# Mutating a minibinder against a heavy metal transporter

The target was a heavy metal transporter from the Patescibacteria group.

Target sequence: MKKVTLKLNGMHCTSCSVLIDTVLEELPGVKSSKTSYADQKVEVEFDPNLVDTQQMVVAIQSEGYEATP

Starting binder sequence: SFEKRYEKLKKLLKKLAKKYKKPAHRAKLLELRSKIRVMRSYLRRIRALEKLPQSKKVKKRLKRYKRRLAFVMKEFMNFAKRFMAEQEAEEENN

Here is the predicted structure of the unmutated complex.
């Protein structure tokens, strides 16, 4: 398992953080996702054989948010 | 139903956005609009899960997403009520 932290943009309410965690948890290979509204960041624990950072960025973008490694 | 509640909350947001157009209102209306987008995303997910065979994993995820949607709807209404009360108080004070 590896960990990555992504910077987030476009969160305008605390409910957005719950949705981002939901979106990332749906990706095969993601073990956990902890989004901080206050810090505008998400920490993801994942299996690098199943998912990569770019797939996480794409998943976040599909809900109208932005993410950078 | 969640769909009926979602449409009712969307209509409320439209009414508030028509009535309250000052720059000071825009941030709060943006928060409400953001909550609406979150609700729509959970509704799509719930509909998709309902079409799947209802295994234990699917049922657990469905229950979780319904709980999250209900919470966002409650937070939307609480926020909207506070916003309206603040505006009514300002109107009475001139």
């Amino acid at each position: 398992m590896k960990k990555v932290t992504l910077k987030l943009n476009g969160m305008h309410c605390t409910s957005c953080s719950v949705l981002i965690d939901t979106v990332l948890e749906e990706l095969p290979g993601v073990k956990s996702s902890k989004t901080s509204y206050a810090d505008q960041k998400v920490e993801v624990e994942f299996d690098p054989n199943l998912v990569d950072t770019q797939q996480m960025v794409v998943a976040i973008q599909s809900e109208g948010y932005e993410a950078t490694p | 139903s969640f769909e009926k509640r979602y449409e009712k909350l969307k209509k409320l947001l439209k009414k508030l956005a028509k009535k309250y157009k000052k720059p000071a209102h825009r941030a709060k209306l943006l928060e409400l609009r953001s909550k609406i987008r979150v609700m729509r995303s959970y509704l799509r997910r719930i509909r998709a899960l309902e079409k799947l065979p209802q295994s234990k994993k699917v049922k657990k995820r469905l229950k979780r997403y319904k709980r999250r949607l209900a919470f966002v709807m409650k937070e939307f209404m609480n926020f909207a009520k506070r916003f309206m009360a603040e505006q009514e108080a300002e109107e009475e004070n001139n």

All structures and effects on binding described here came from computational prediction, and none from a laboratory measurement.

## 1. Glu31 to Gln

The Glu31 to Gln mutant looked like a step backward in the prediction and was dropped. On the binder's second helix, both side chains only grazed the target's His12 and Cys13. The mutation removed a negative charge, but the contacts did not explain the loss.

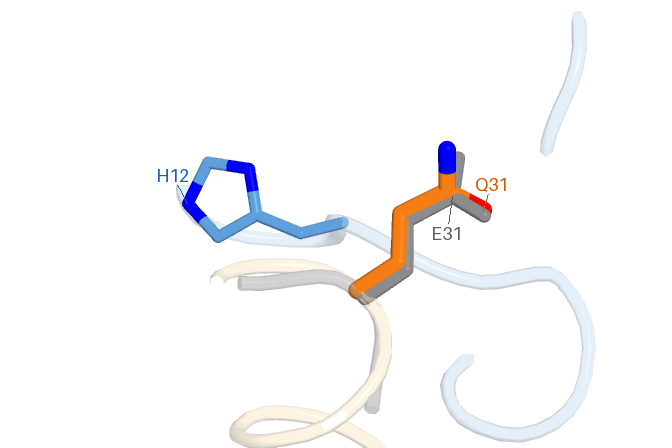
Binder Glu31 to Gln near target His12, with the old side chain gray, the new one orange and the target residue blue. These views use one predicted model apiece and draw its polar contacts as dashes; a bond that most other predictions lack is treated as absent in the text.

## 2. Ser34 to Trp and Arg45 to Met

For Ser34 to Trp with Arg45 to Met, the predicted verdict was a severely impaired binder, and neither was kept. Both positions lay on helix 2. Ser34 had rested against target His12 and Cys13, and tryptophan also reached target Cys16 and Tyr65. Arg45 had formed salt bridges with target Glu26 and Glu63, whereas methionine touched only target Thr22.

Binder Arg61 and Arg68 gained salt bridges, but these did not rescue the mutant. Lost charge, added bulk or both may have been responsible.

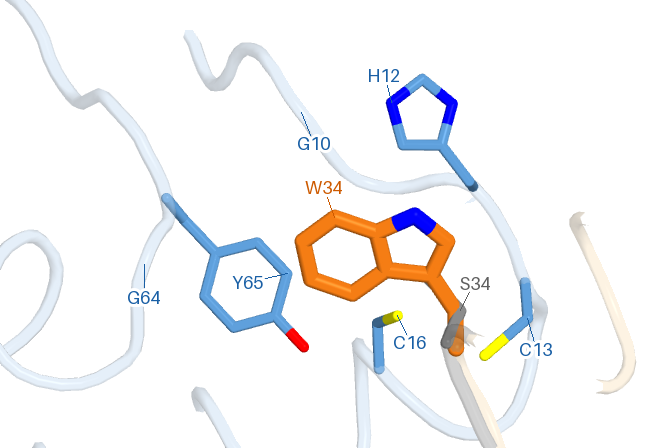
Binder Ser34 to Trp among target residues including His12, Cys13, Cys16 and Tyr65.

## 3. Glu31 to Tyr

Following Glu31 to Tyr, the target was predicted to be bound far worse than by the best design so far. Glutamate had brushed target His12 and Cys13, while the mutant could not be placed reliably, leaving no contacts to explain the result. Glu31 stayed.

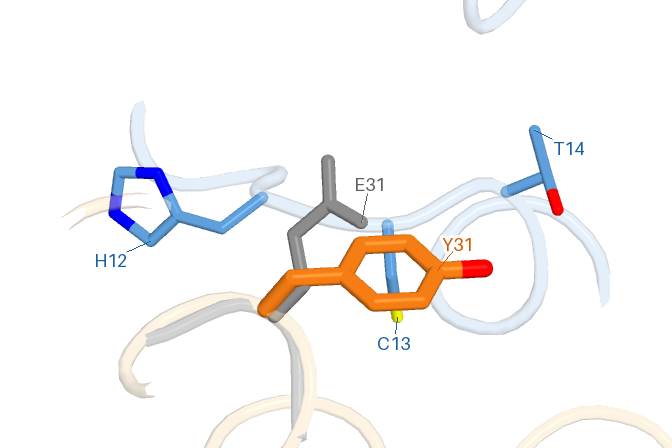
Binder Glu31 to Tyr, laid onto the earlier design's pose, near target His12, Cys13 and Thr14.

## 4. Leu30 to Ile and Glu31 to Gln

Honestly, the mutant pairing Leu30 to Ile with Glu31 to Gln looked like a setback for predicted binding, and it was discarded. On helix 2, isoleucine leaned on target His12 as leucine had, and position 31 still skimmed target His12 and Cys13. Glutamine was the likelier cause, since it had already fared worse alone.

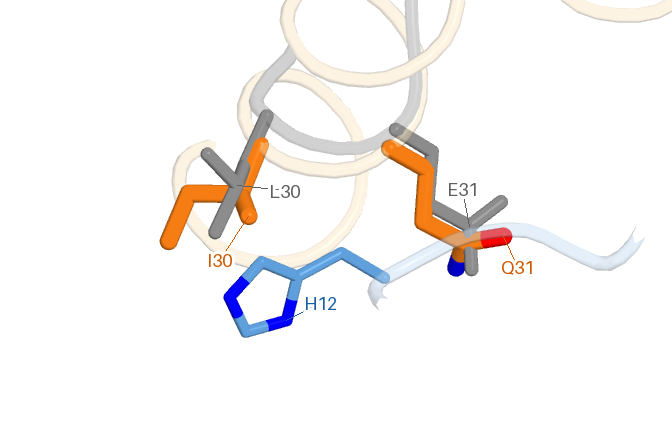
Binder Leu30 to Ile and Glu31 to Gln beside target His12.

## 5. Lys35 to Met and Val72 to Leu

For Lys35 to Met with Val72 to Leu, the computed verdict was an equivalent binder. Methionine on helix 2 kept lysine's contact with target Cys13, and leucine on helix 3 kept valine's with target Ser15. Binder Tyr42 lost its packing against target Thr22. The more hydrophobic side chains found no new partners, and neither was adopted.

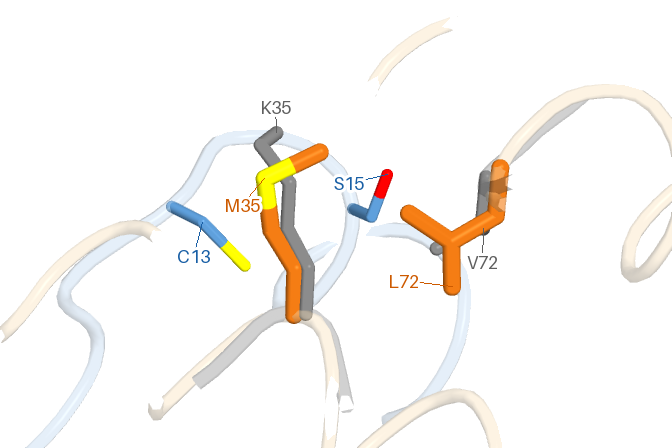
Binder Lys35 to Met and Val72 to Leu with target Cys13 and Ser15.

## 6. Leu30 to Ile

After Leu30 to Ile alone, the target was expected to be bound about as well as by the best design so far. Both isomers touched target His12, so their branching seemed unimportant, which supported blaming glutamine in mutant 4. Leu30 was retained.

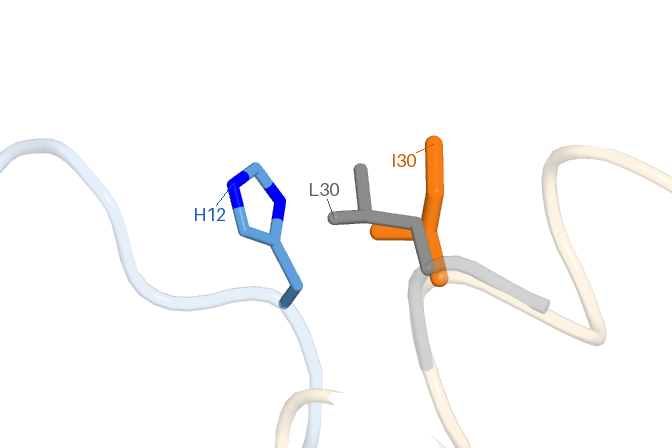
Binder Leu30 to Ile next to target His12.

## 7. Tyr65 to Gln and Val72 to Asn

The binder with Tyr65 to Gln and Val72 to Asn looked like a long step backward in the modelling and was set aside. On helix 3, Tyr65 had lain against target Thr22 and hydrogen-bonded to target Glu26, while Val72 had met target Ser15. The mutant had no dependable pose. Replacing nonpolar surface with amides may have weakened this helix's hold, but the two effects could not be separated.

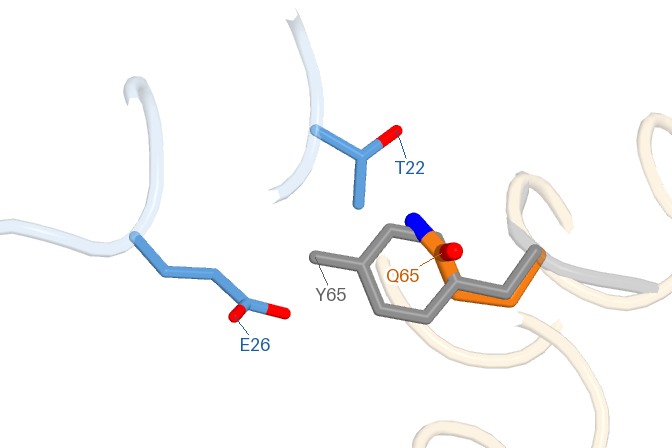
Binder Tyr65 to Gln, overlaid on the earlier design's pose, with target Thr22 and Glu26.

## 8. Ser41 to Tyr

The predicted verdict on Ser41 to Tyr was a greatly impaired binder, so serine stayed. From helix 2, it had touched target Leu19 and hydrogen-bonded to target Glu63. Tyrosine spread across the target's Leu19, Thr22, Val23 and Glu63 and bonded to its Glu26 instead.

Meanwhile, binder Arg45 lost its bridge to target Glu63, and binder Tyr42 and Val72 lost contact with target Leu19 and Ser15, respectively. The rigid ring probably made its contacts at the expense of the surrounding interface.

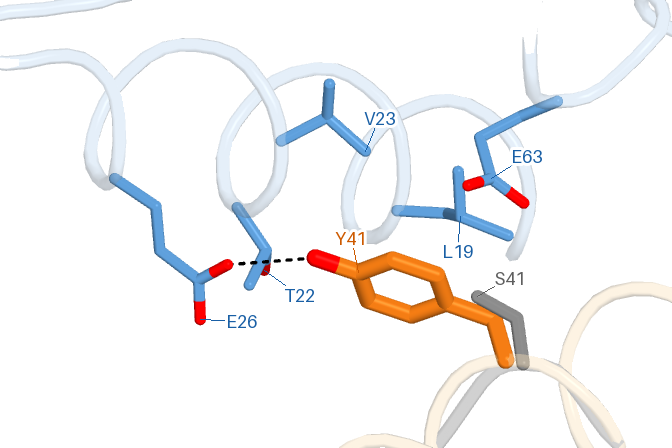
Binder Ser41 to Tyr amid target Leu19, Thr22, Val23, Glu26 and Glu63.

## 9. Ser34 to Ala and Tyr42 to Phe

Following Ser34 to Ala and Tyr42 to Phe, the target was predicted to be bound better than by the best design so far, and both helix 2 mutations were carried forward. Alanine preserved serine's contacts with target His12 and Cys13. Tyrosine had touched target Leu19 and Thr22, with hydrogen bonds to that threonine and the backbone of target Val18. Phenylalanine gave up those bonds and nestled against all three residues.

Elsewhere, binder Lys35 gained a hydrogen bond to target Thr14, binder Tyr65 settled against target Glu26, and binder Arg68 bridged to target Glu25. Alanine favors helices, and a plain ring may suit this largely nonpolar patch, since burying a hydroxyl costs it its bonds to water. Neither mutation could be credited alone.

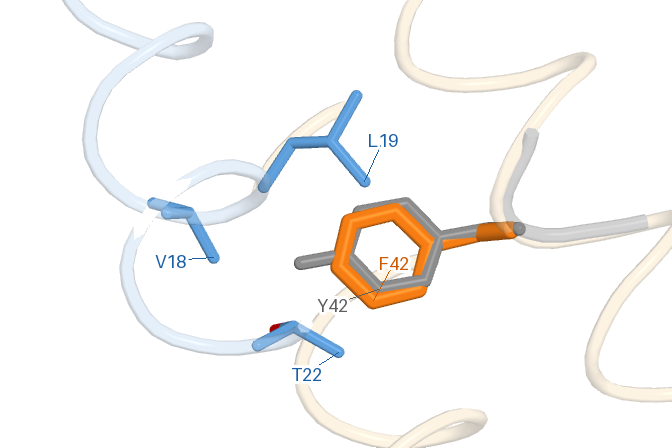
Binder Tyr42 to Phe against target Val18, Leu19 and Thr22.

## 10. Arg45 to Ser

Honestly, the Arg45 to Ser mutant looked like a major predicted setback from the new best design and was rejected. Arginine had paired with target Glu26 and Glu63, while serine made no lasting contact. Binder Arg61 picked up target Glu26, but binder Leu30 left target His12. Together with mutant 2, this suggested that the acidic pair needed a long, positive side chain at binder position 45.

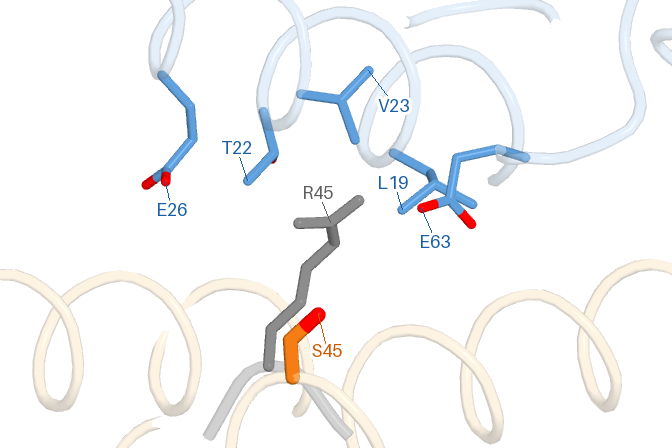
Binder Arg45 to Ser with target residues including Glu26 and Glu63.

## 11. Glu75 to Ala

For Glu75 to Ala, the modelled verdict was a comparable binder, and the mutation was not kept. Glutamate on helix 3 had only skirted target Thr14 and Ser15, and alanine just brushed the latter. Such a peripheral side chain probably had little to lose.

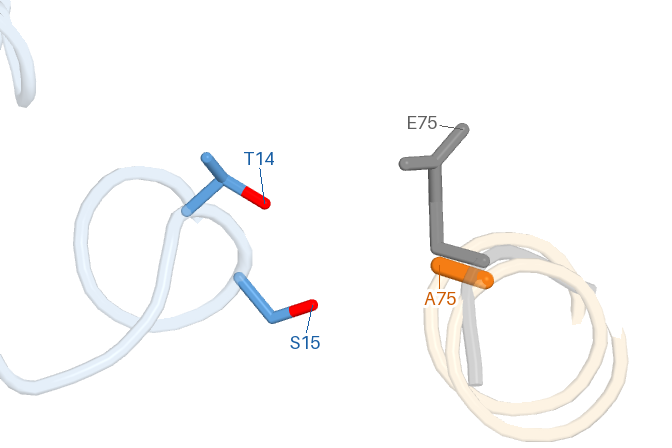
Binder Glu75 to Ala near target Thr14 and Ser15.

## 12. Ser41 to Arg and Phe42 to Met

With Ser41 to Arg and Phe42 to Met, predicted binding roughly matched the best design so far, which stood. Arginine kept serine's contact with target Leu19 and turned the hydrogen bond to target Glu63 into a salt bridge, while binder Arg44 lost its own bridge there. Methionine held target Thr22 but not the ring's other partners, Val18 and Leu19. Gains and losses may have cancelled.

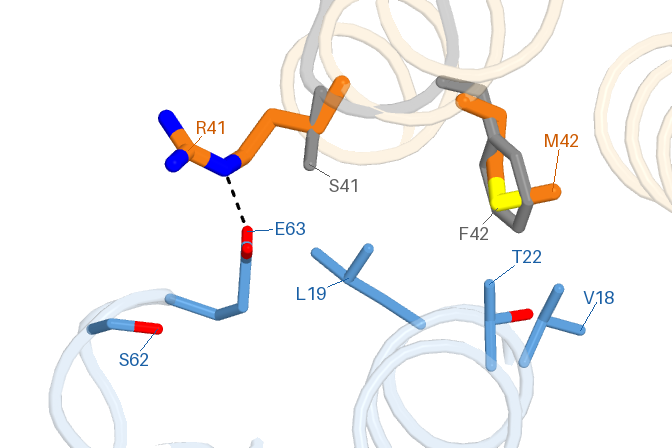
Binder Ser41 to Arg and Phe42 to Met with target Val18, Leu19, Thr22, Ser62 and Glu63.

## 13. Lys35 to Leu and Tyr65 to Arg

The binder carrying Lys35 to Leu and Tyr65 to Arg looked far weaker in the prediction and was dropped. Leucine still touched target Cys13 but lacked lysine's hydrogen bonds to target Thr14 and Ser15. Arginine stayed against target Thr22 and replaced tyrosine's packing and hydrogen bond at target Glu26 with a salt bridge. Either the missing bonds at position 35 or the missing ring could have mattered.

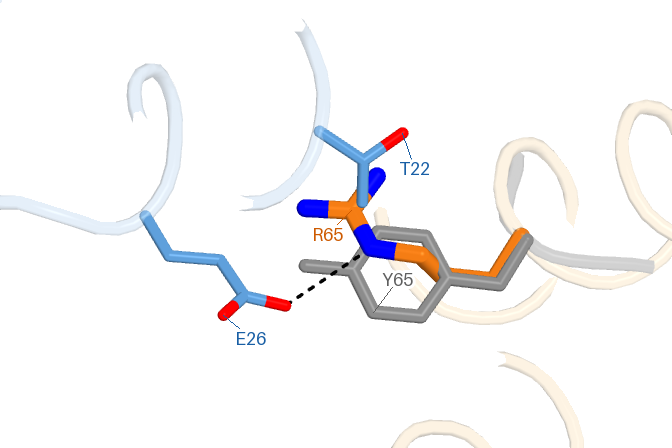
Binder Tyr65 to Arg beside target Thr22 and Glu26.

## 14. Lys8 to Ala

The computed verdict on Lys8 to Ala was an equivalent binder. Neither side chain at this helix 1 position had a persistent contact with the target, which fit the outcome. Lys8 remained.

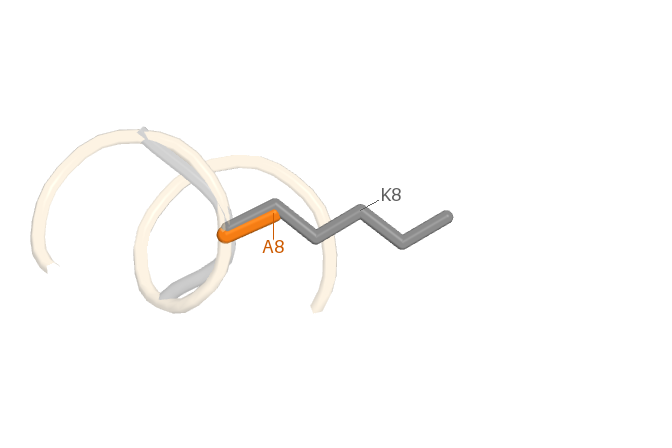
Binder Lys8 to Ala, with no target residue near enough to draw.

## 15. Ser41 to Gln and Phe42 to Tyr

Following Ser41 to Gln and Phe42 to Tyr, the target was expected to be bound much worse than by the best design so far, and neither was kept. Glutamine touched target Leu19 but lost serine's bond to target Glu63. Tyrosine regained its hydrogen bonds to target Val18 and Thr22, yet neither it nor binder Phe71 now packed against that valine. Binder Lys35 and Arg44 also lost their links to target Thr14 and Glu63, respectively. The result fit a preference for phenylalanine, though glutamine could also have caused it.

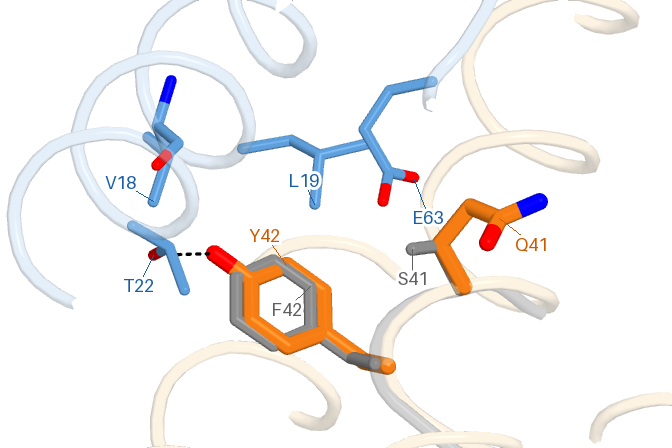
Binder Ser41 to Gln and Phe42 to Tyr with target Val18, Leu19, Thr22 and Glu63.

## 16. Glu31 to Gln and Ala34 to Ser

Honestly, Glu31 to Gln with Ala34 to Ser looked like a wash in the prediction and was not adopted. Position 31 still grazed target His12 and Cys13, and serine kept only the cysteine of those same two alanine contacts. This hinted that Phe42 had mattered more than Ala34 in mutant 9. The contacts did not reveal why glutamine was tolerated here.

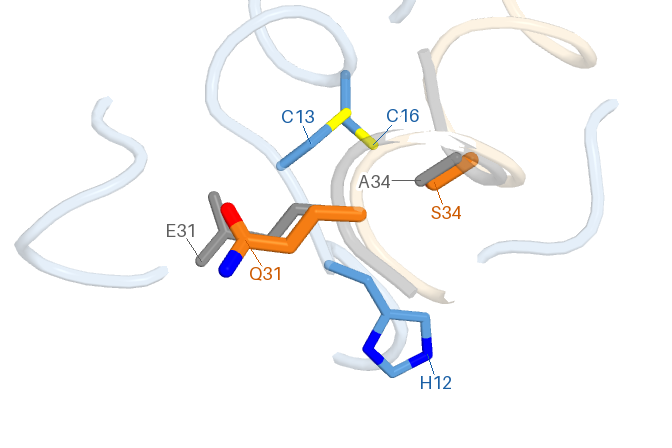
Binder Glu31 to Gln and Ala34 to Ser near target His12, Cys13 and Cys16.

## 17. Lys35 to Tyr

For Lys35 to Tyr, the predicted verdict was an improved binder, and the mutation was kept. Lysine had touched target Cys13 and hydrogen-bonded to target Thr14 and Ser15. Tyrosine retained the first two interactions and lay against target Ser15 instead, while binder Glu31 closed in on target Cys13. It probably helped by offering a broad packing surface without giving up hydrogen bonding.

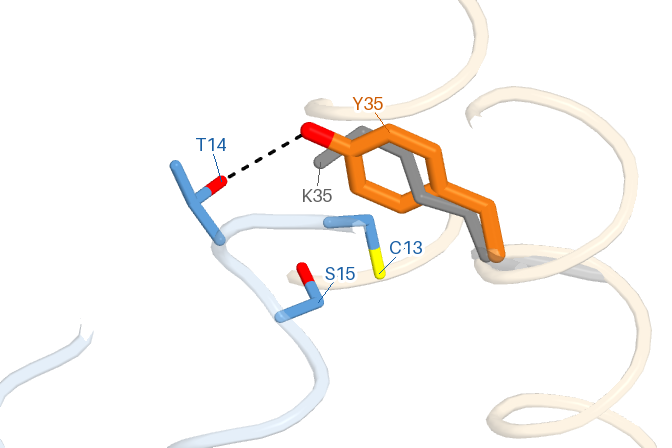
Binder Lys35 to Tyr with target Cys13, Thr14 and Ser15.

## What the predictions favored

The best design overall carried Ser34 to Ala, Lys35 to Tyr and Tyr42 to Phe. It was predicted to bind far better than the start, with a confidently modelled interface.

Final binder sequence: SFEKRYEKLKKLLKKLAKKYKKPAHRAKLLELRAYIRVMRSFLRRIRALEKLPQSKKVKKRLKRYKRRLAFVMKEFMNFAKRFMAEQEAEEENN

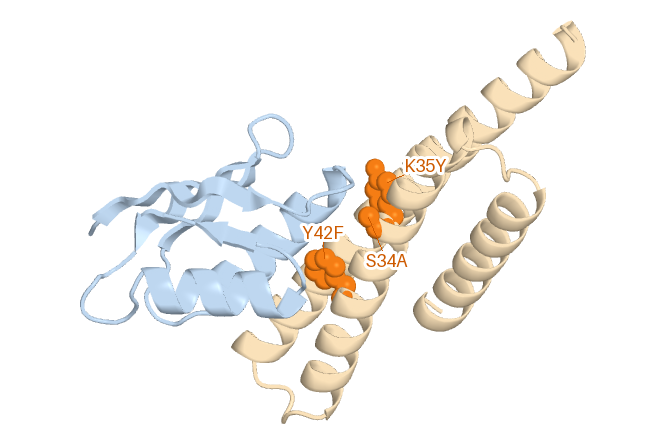
The final complex, with the target pale blue, the binder pale orange and side chains that differ from the start as orange spheres.

Against the target's nonpolar Val18 and Leu19, the predictions favored a hydrophobic binder face built from Val38, Phe42 and Phe71, with Val72 beside target Ser15. Along the target's His12 to Ser15, they favored tyrosine at binder position 35 and accepted a small residue at 34. The target's acidic Glu25, Glu26 and Glu63 were met by binder Arg68, Arg45 and Arg44, supported by hydrogen bonds from binder Ser41 and Tyr65.

On the binder, the predictions argued against removing Arg45 or placing tyrosine at 31 or 41, and glutamine at 31 never helped. Paired mutations also cast doubt on tryptophan at 34, leucine at 35, glutamine at 41, tyrosine at 42, asparagine at 72 and loss of the ring at 65. Extra contacts were not enough when they came at the cost of established packing and salt bridges.